Reshaping a nanobody against a SnoaL-like domain

The surface covered by this nanobody was a largely helical patch on a SnoaL-like domain-containing protein, where exposed hydrophobic side chains lay beside charged ones. All structures were modeled, and every effect on binding described here was a prediction drawn from them, not a measurement.

The target had this sequence: MTTRTSDARAVLERYLDALTEGRLDAIADSFTEDATWCLHGDLPLSGIRWGREDIMSFLVGAGSLYEPGTQQFDFGTLIAEGDTAVLEWRVRGIASATGLPYDNEYCGIFEIVDGRISAVREYLDSLHASEVLFTPERV

The starting nanobody had this one: QVQLQESGGGLVQPGGSLRLSCAASGSSIESNIVGWYRQAPGKQREPVAISAGPGIILYAEPVKGRFTISRDNAQNKVYLQMNSLKPEDTAVYYCWLFKVEKNERSWGQGTQVTVSS

Predicted structure:
Amino acid sequence: MTTRTSDARAVLERYLDALTEGRLDAIADSFTEDATWCLHGDLPLSGIRWGREDIMSFLVGAGSLYEPGTQQFDFGTLIAEGDTAVLEWRVRGIASATGLPYDNEYCGIFEIVDGRISAVREYLDSLHASEVLFTPERV
Amino acid sequence: QVQLQESGGGLVQPGGSLRLSCAASGSSIESNIVGWYRQAPGKQREPVAISAGPGIILYAEPVKGRFTISRDNAQNKVYLQMNSLKPEDTAVYYCWLFKVEKNERSWGQGTQVTVSS
Repeated sequence: MTTRTSDARAVLERYLDALTEGRLDAIADSFTEDATWCLHGDLPLSGIRWGREDIMSFLVGAGSLYEPGTQQFDFGTLIAEGDTAVLEWRVRGIASATGLPYDNEYCGIFEIVDGRISAVREYLDSLHASEVLFTPERV
Repeated sequence: QVQLQESGGGLVQPGGSLRLSCAASGSSIESNIVGWYRQAPGKQREPVAISAGPGIILYAEPVKGRFTISRDNAQNKVYLQMNSLKPEDTAVYYCWLFKVEKNERSWGQGTQVTVSS
């Protein structure tokens, strides 16, 4: 397999294109069958997804937190070395649960195996996400 | 505890139509993400259509324009209207439901769709 950029950068860029276009089959195919995705922190969606199907549920779930048409991604720094890529990005939107504006900065580490994403470790401002994207627990 | 039961599968000719139904119990579909996956023999289960909320509906490229996902919140059911069926649509079709706030998925038992002349 031949690429004009590093394999890691090219794989990540293809995934980001599929994600922004909402192409379910292309998004799913971006991951190895046993891939993992860890969202760090203590949010309702925090934790480790094991396998492609769990990751798809997680990604669709994350996208569903916004009022339709309001979610905006801005991709920033992308550094690729060997089979690892690091991406910073910004997400803005109107949160469906609270009606409040959401504006957060993310960092993710993507590991690549055989042209597919095999692991992701994702970080963000958990306090902002907790206060804006999710309904507070009621007792 | 969420239970999903699919129905409506069967044998159909190429170019035909089927409507799959998924009855949910143990949780409301209204506040949850619902969708359909399929698995052909010898292949991995793949996403087909997902309804993630009001105005948020996603399709796999091979079915776009031919399949339509919809909901009936009052009856707590999810549907997949499949038109212009092709032999490559032959698979077991699974309903699924995802509770975002609990990070929990539920699967139905599947219904067979066979497209053959």

Residues were numbered sequentially along each chain, without an antibody numbering scheme. The nanobody met the target through its framework as well as its three binding loops, CDR1 to CDR3. Each round made replacements in the nanobody and compared the result with the best design so far, called the reference.

The first round, F98->L/R105->T, changed CDR3, where F98 rested against target S57 and G61 and R105 formed salt bridges with target E53 and D54. The variant was predicted to bind far less strongly than the reference. It could not be placed reliably on the target, and neither replacement could be blamed individually.

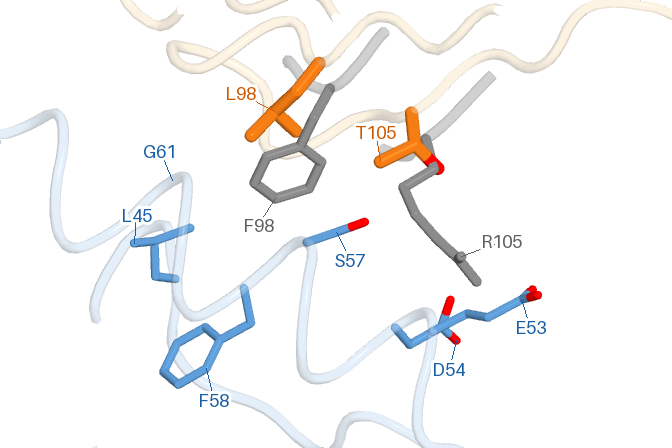
F98->L/R105->T near target E53, D54, S57 and G61, with old side chains in gray, new ones in orange and target residues in blue. These views use one predicted model apiece and draw its polar contacts as dashes; the description keeps to bonds found in a majority of the models.

Next came F98->W/N103->K, which altered the same phenylalanine and a CDR3 asparagine hydrogen-bonded to target R49. Relative to the reference, predicted affinity was sharply lowered. No dependable complex emerged. Tryptophan may have crowded the helix, or lysine may have been repelled by the arginine.

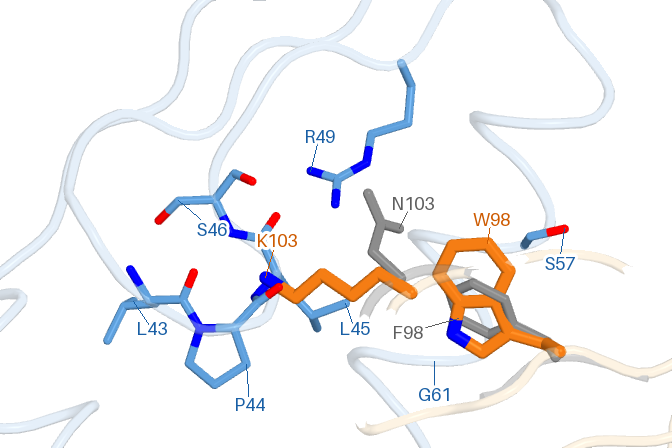
F98->W/N103->K laid onto the earlier design's pose, near target L45, R49, S57 and G61.

In I50->W/F98->W, the change at 98 was paired with one in CDR2, where I50 touched target L24 and V60. These replacements greatly reduced predicted affinity. The binding mode was uncertain, perhaps because the bulky rings held the two surfaces apart.

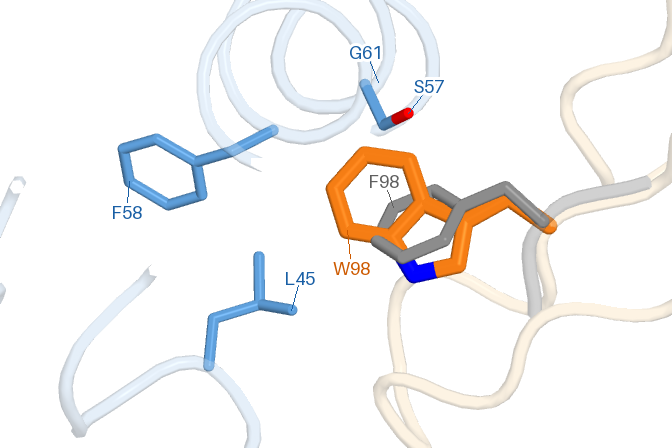
F98->W near target L45, S57, F58 and G61.

L58->I exchanged a CDR2 leucine that lay against target L24 for its isomer. Set against the reference, its computed binding was far inferior. No trustworthy arrangement was found. Isoleucine is as large and about as hydrophobic as leucine but branches closer to the backbone, so shape seemed to matter here.

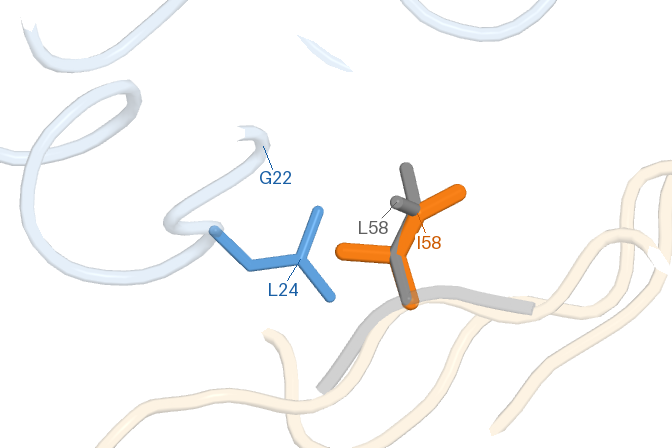
L58->I laid onto the earlier design's pose, near target G22 and L24.

The following round tested P54->L/N103->G. In CDR2, P54 only grazed target P68, while N103 supplied the hydrogen bond to target R49. In the models, this variant seemed to bind much less strongly than the reference, and its position remained unsettled. Losing a proline and gaining a glycine could have loosened both loops, and glycine had no side chain to offer the arginine.

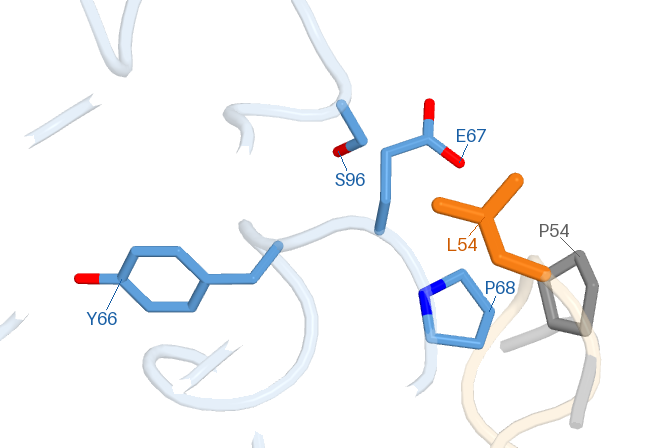
P54->L near target Y66, E67 and P68.

I33->Y/I50->Y/W96->H changed all three loops. I33 had touched target V60 and S64, I50 target L24 and V60, and W96 target S57. Expected affinity fell steeply. The complex could not be modeled with confidence; larger or more polar rings may have suited these contacts poorly, though their effects were inseparable.

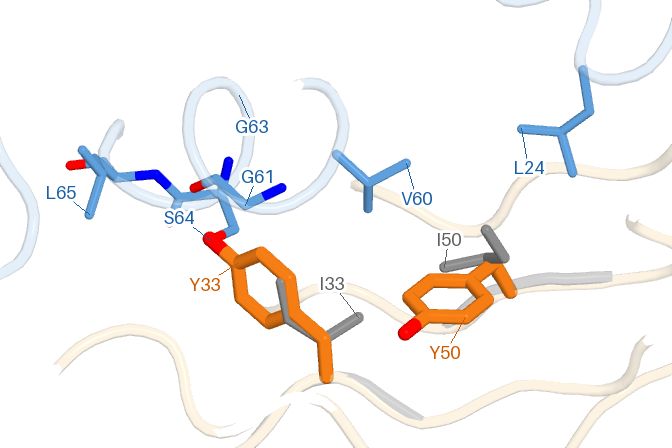
I33->Y/I50->Y laid onto the earlier design's pose, near target L24, V60 and S64.

I57->L/N103->Q combined a CDR2 position that had no stable target contact with the asparagine bonded to target R49. The pair enhanced predicted affinity and became the reference. L57 still made no lasting contact. Q103 kept the hydrogen bond and also lay against target L45, which the nanobody's V100 ceased to touch. Glutamine's extra methylene plausibly added nonpolar contact while preserving the amide, although a contribution from L57 could not be excluded.

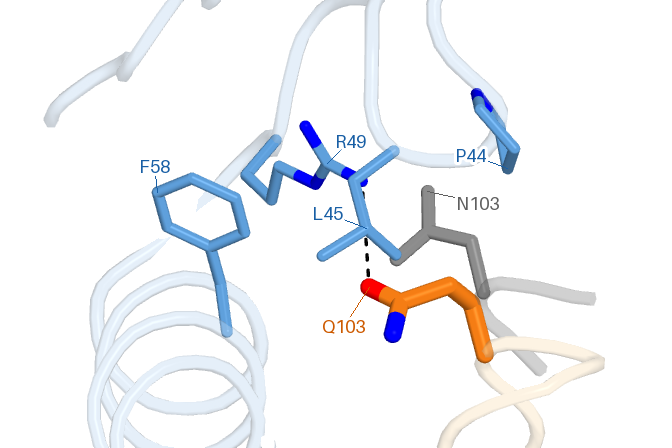
N103->Q near target P44, L45, R49 and F58.

The next round was I33->A/A52->I/G53->N. I33 now rested on target V60, while in CDR2, A52 brushed target V60 and S64 and G53 had no regular partner. Compared with the reference, modeled binding was superior, and all three were carried forward. A33 only skimmed the helix, but I52 met target V60 and G63, and N53 met target P68, which the nanobody's I56 released. F98 also reached target F58, and V100 target L65. Moving bulk from position 33 to 52 may have seated the nanobody better, but no single replacement could be credited.

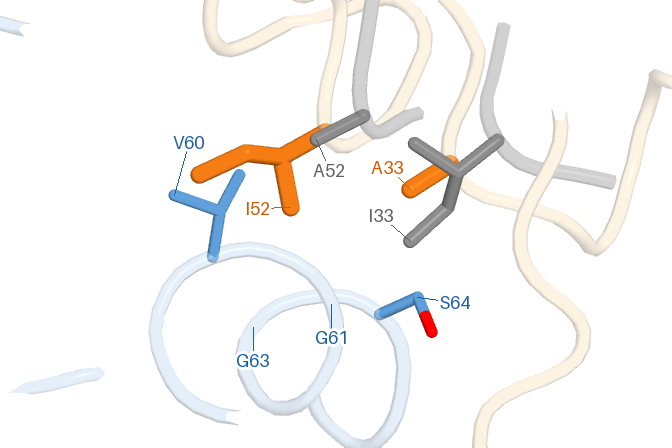
I33->A/A52->I near target V60, G61, G63 and S64.

I50->W/Y59->D altered the isoleucine touching target L24 and V60, along with a CDR2 tyrosine whose backbone was hydrogen-bonded to that of target L24. The variant was predicted to bind far less strongly than the reference, and no credible complex was obtained. Tryptophan may have been too large, or aspartate may have placed an unwelcome charge near the hydrophobic patch.

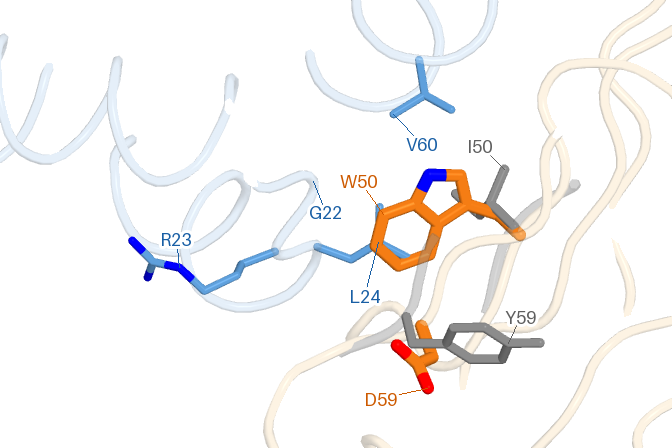
I50->W/Y59->D laid onto the earlier design's pose, near target G22, R23, L24 and V60.

F98->L was then tried alone, at a point when the phenylalanine touched target S57, F58 and G61. Predicted affinity was raised, and this design became the reference. L98 lay against target S57 and V60. The nanobody's W96 gained target V60, V100 shifted from target G61 to S64, and I52 lost target V60 and G63. The smaller side chain apparently let CDR3 settle differently on the helix. Its failure in the first round might therefore have reflected the accompanying threonine or the different background.

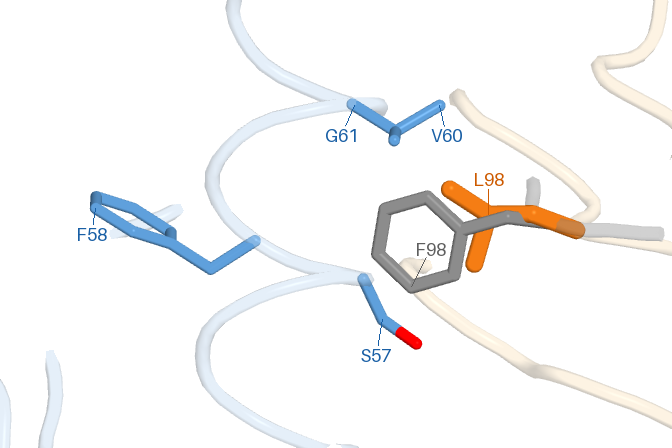
F98->L near target S57, F58, V60 and G61.

L58->G removed the side chain that contacted target L24. The replacement severely reduced computed affinity, leaving no well-defined binding mode. Together with the isoleucine result, this suggested that the position needed both hydrophobic bulk and a particular shape.

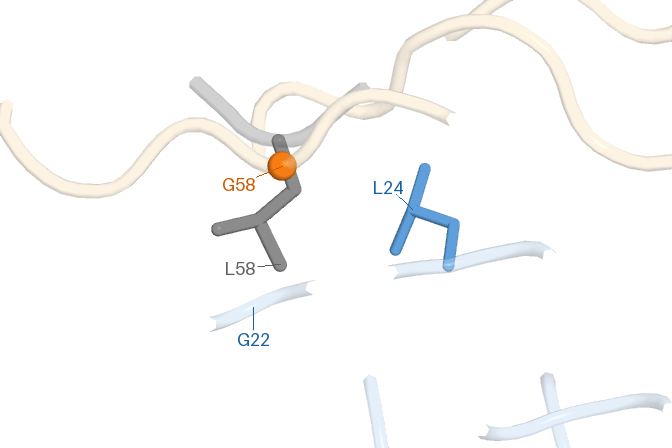
L58->G near target G22 and L24.

L58->Q/Y59->Q changed both the side chain and the backbone-bonded residue that met target L24. Against the reference, predicted binding proved far inferior. Yet Q58 touched target G22 and L24, and Q59 kept the backbone hydrogen bond. The contacts alone did not explain the loss, although a polar amide was probably a poor partner for the target's leucine.

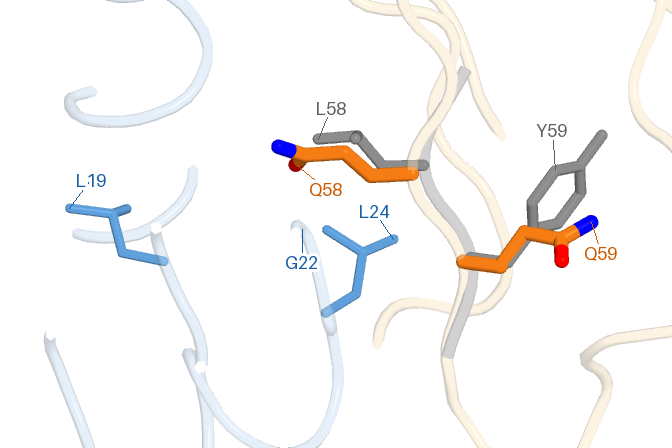
L58->Q/Y59->Q near target L19, G22 and L24.

I29->V shortened a CDR1 residue with no persistent target contact. The variant was expected to bind about as strongly as the reference and was not kept. V29 likewise made no steady contact, which probably explained the tolerance. Elsewhere, Q103 gained contact with target F58 and a hydrogen bond to its backbone, with no evident benefit.

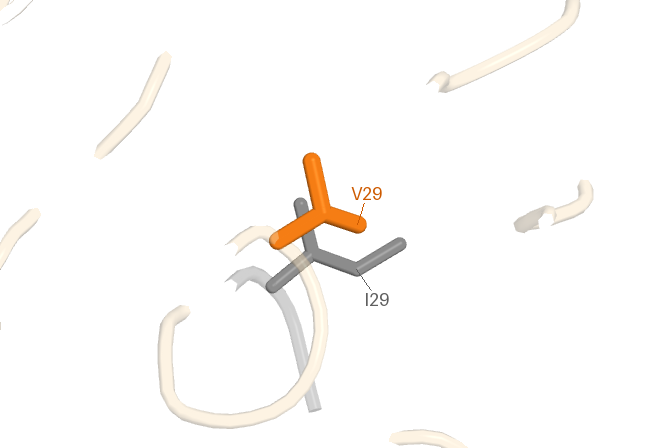
I29->V, with no target residue close enough to be drawn.

N53->G/L58->V altered the residues touching target P68 and L24, respectively. Predicted affinity was greatly lowered, and the nanobody's placement was unreliable. Valine, short and branched like isoleucine near the backbone, fitted the pattern at 58, but the return to glycine at 53 could also have contributed.

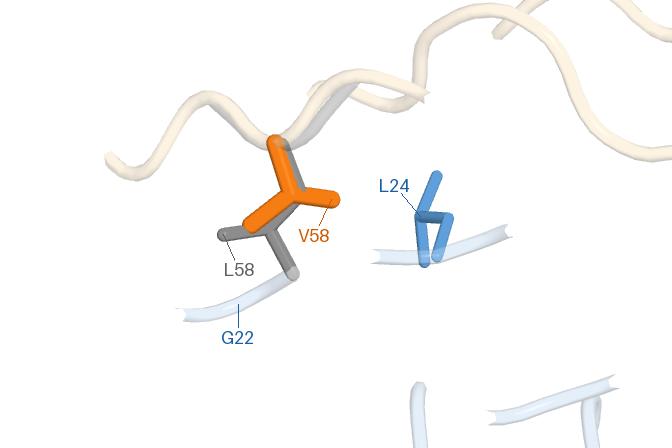
L58->V near target G22 and L24.

R105->A cut back an arginine that lay against target E53 and D54, formed salt bridges with both and hydrogen-bonded to the E53 backbone. The replacement enhanced predicted affinity and gave a new reference. A105 merely brushed target S57, so the contacts did not account for the gain. Exposed salt bridges can repay little of the cost of ordering and desolvating a long side chain, and the nanobody's R45 remained paired with target E53. The earlier failure with threonine, in another background, cautioned against assuming that any small residue would do.

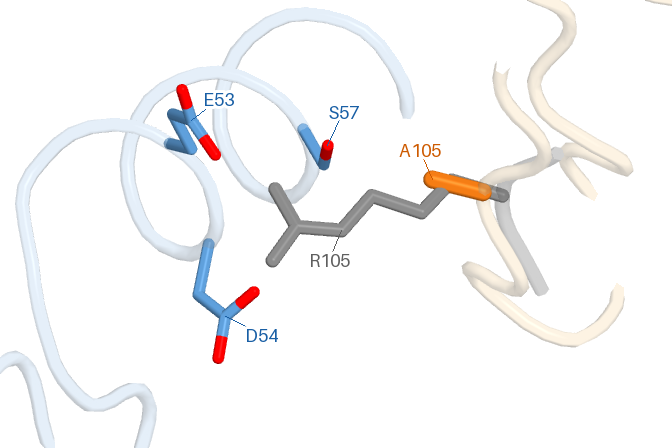
R105->A near target E53, D54 and S57.

I50->Y put an aromatic ring in place of the isoleucine contacting target L24 and V60. Measured against the reference by prediction, its binding was far inferior. Y50 touched both residues, but the backbone hydrogen bond between the nanobody's Y59 and target L24 disappeared. The ring may have wedged that edge of the interface open, consistent with the other aromatic replacements at 50.

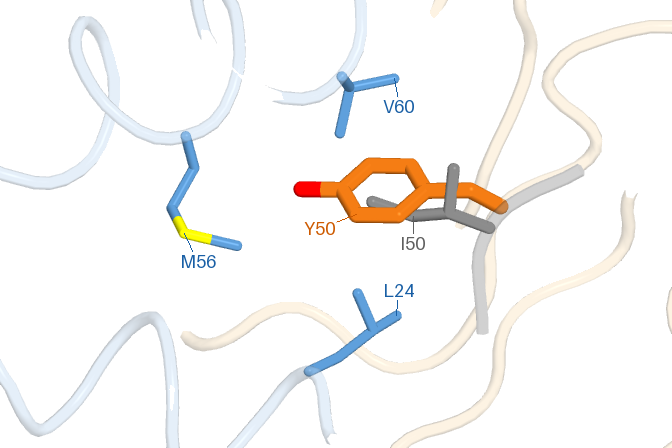
I50->Y near target L24, M56 and V60.

In A33->V/I50->V/L58->G, the alanine had grazed target V60, the isoleucine had touched target L24 and V60, and the leucine target L24. The modeled variant appeared to bind much less strongly than the reference. V33 skimmed the helix and V50 kept both partners, but G58 scarcely reached target G22 and L24, and L98 lost target V60. Glycine at 58 had already been damaging alone, making it a likely cause.

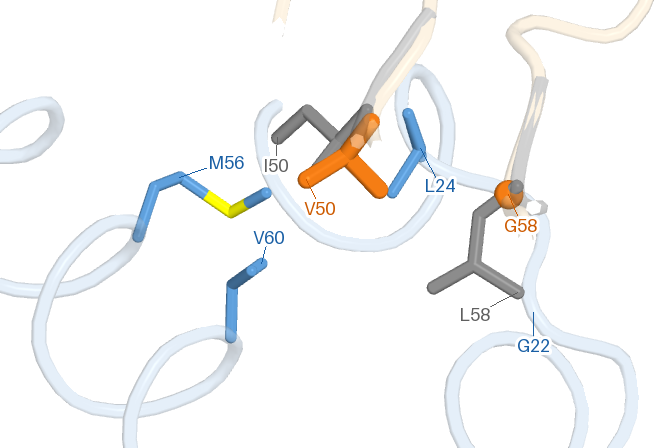
I50->V/L58->G near target G22, L24, M56 and V60.

I50->V/Y59->I changed the contact with target L24 and V60 and the residue backbone-bonded to target L24. Predicted affinity dropped markedly. V50 retained its partners, whereas I59 only brushed target G22, R23 and L24 and lacked the hydrogen bond. That loss may have mattered, though neither replacement was tested alone.

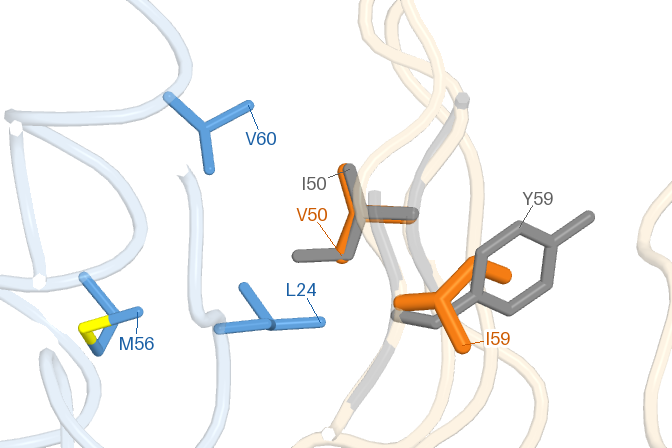
I50->V/Y59->I near target L24, M56 and V60.

The best design overall was the one obtained with R105->A. It carried I33->A/A52->I/G53->N/I57->L/F98->L/N103->Q/R105->A and was predicted to bind far better than the start, with a confidently modeled interface.

Its sequence was: QVQLQESGGGLVQPGGSLRLSCAASGSSIESNAVGWYRQAPGKQREPVAISINPGILLYAEPVKGRFTISRDNAQNKVYLQMNSLKPEDTAVYYCWLLKVEKQEASWGQGTQVTVSS

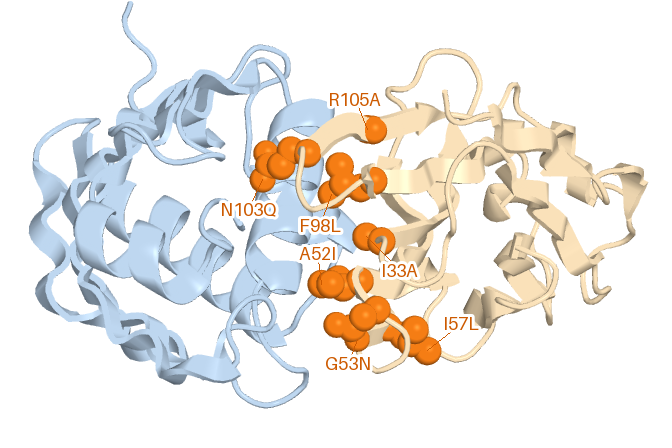
The whole final complex, with the target in pale blue, the nanobody in pale orange and side chains differing from the start as orange spheres.

The predictions favored a close aliphatic fit around target L24 and V60, supplied by nanobody I50 and L58, with Y59 making a backbone hydrogen bond. Along the target helix from S57 to S64, they favored leucine over phenylalanine at 98, beside W96 and V100, and a small residue at 33 combined with I52 and N53. At 103, the favored designs had a long neutral amide that reached target L45, R49 and F58. The framework contacts were never varied but remained in place: Q44 with target E33 and R52, R45 and W107 with target E53, P47 with target L24 and A28, and A60 and E61 with target D25.

Every variant with an aromatic ring at 50, tryptophan at 98, or any replacement at 58 or 59 was predicted to bind far worse, although only I50->Y, L58->I and L58->G were tested alone. At 105, alanine was favored over a salt-bridging arginine, suggesting that this surface rewarded well-fitted side chains more than additional charge pairs.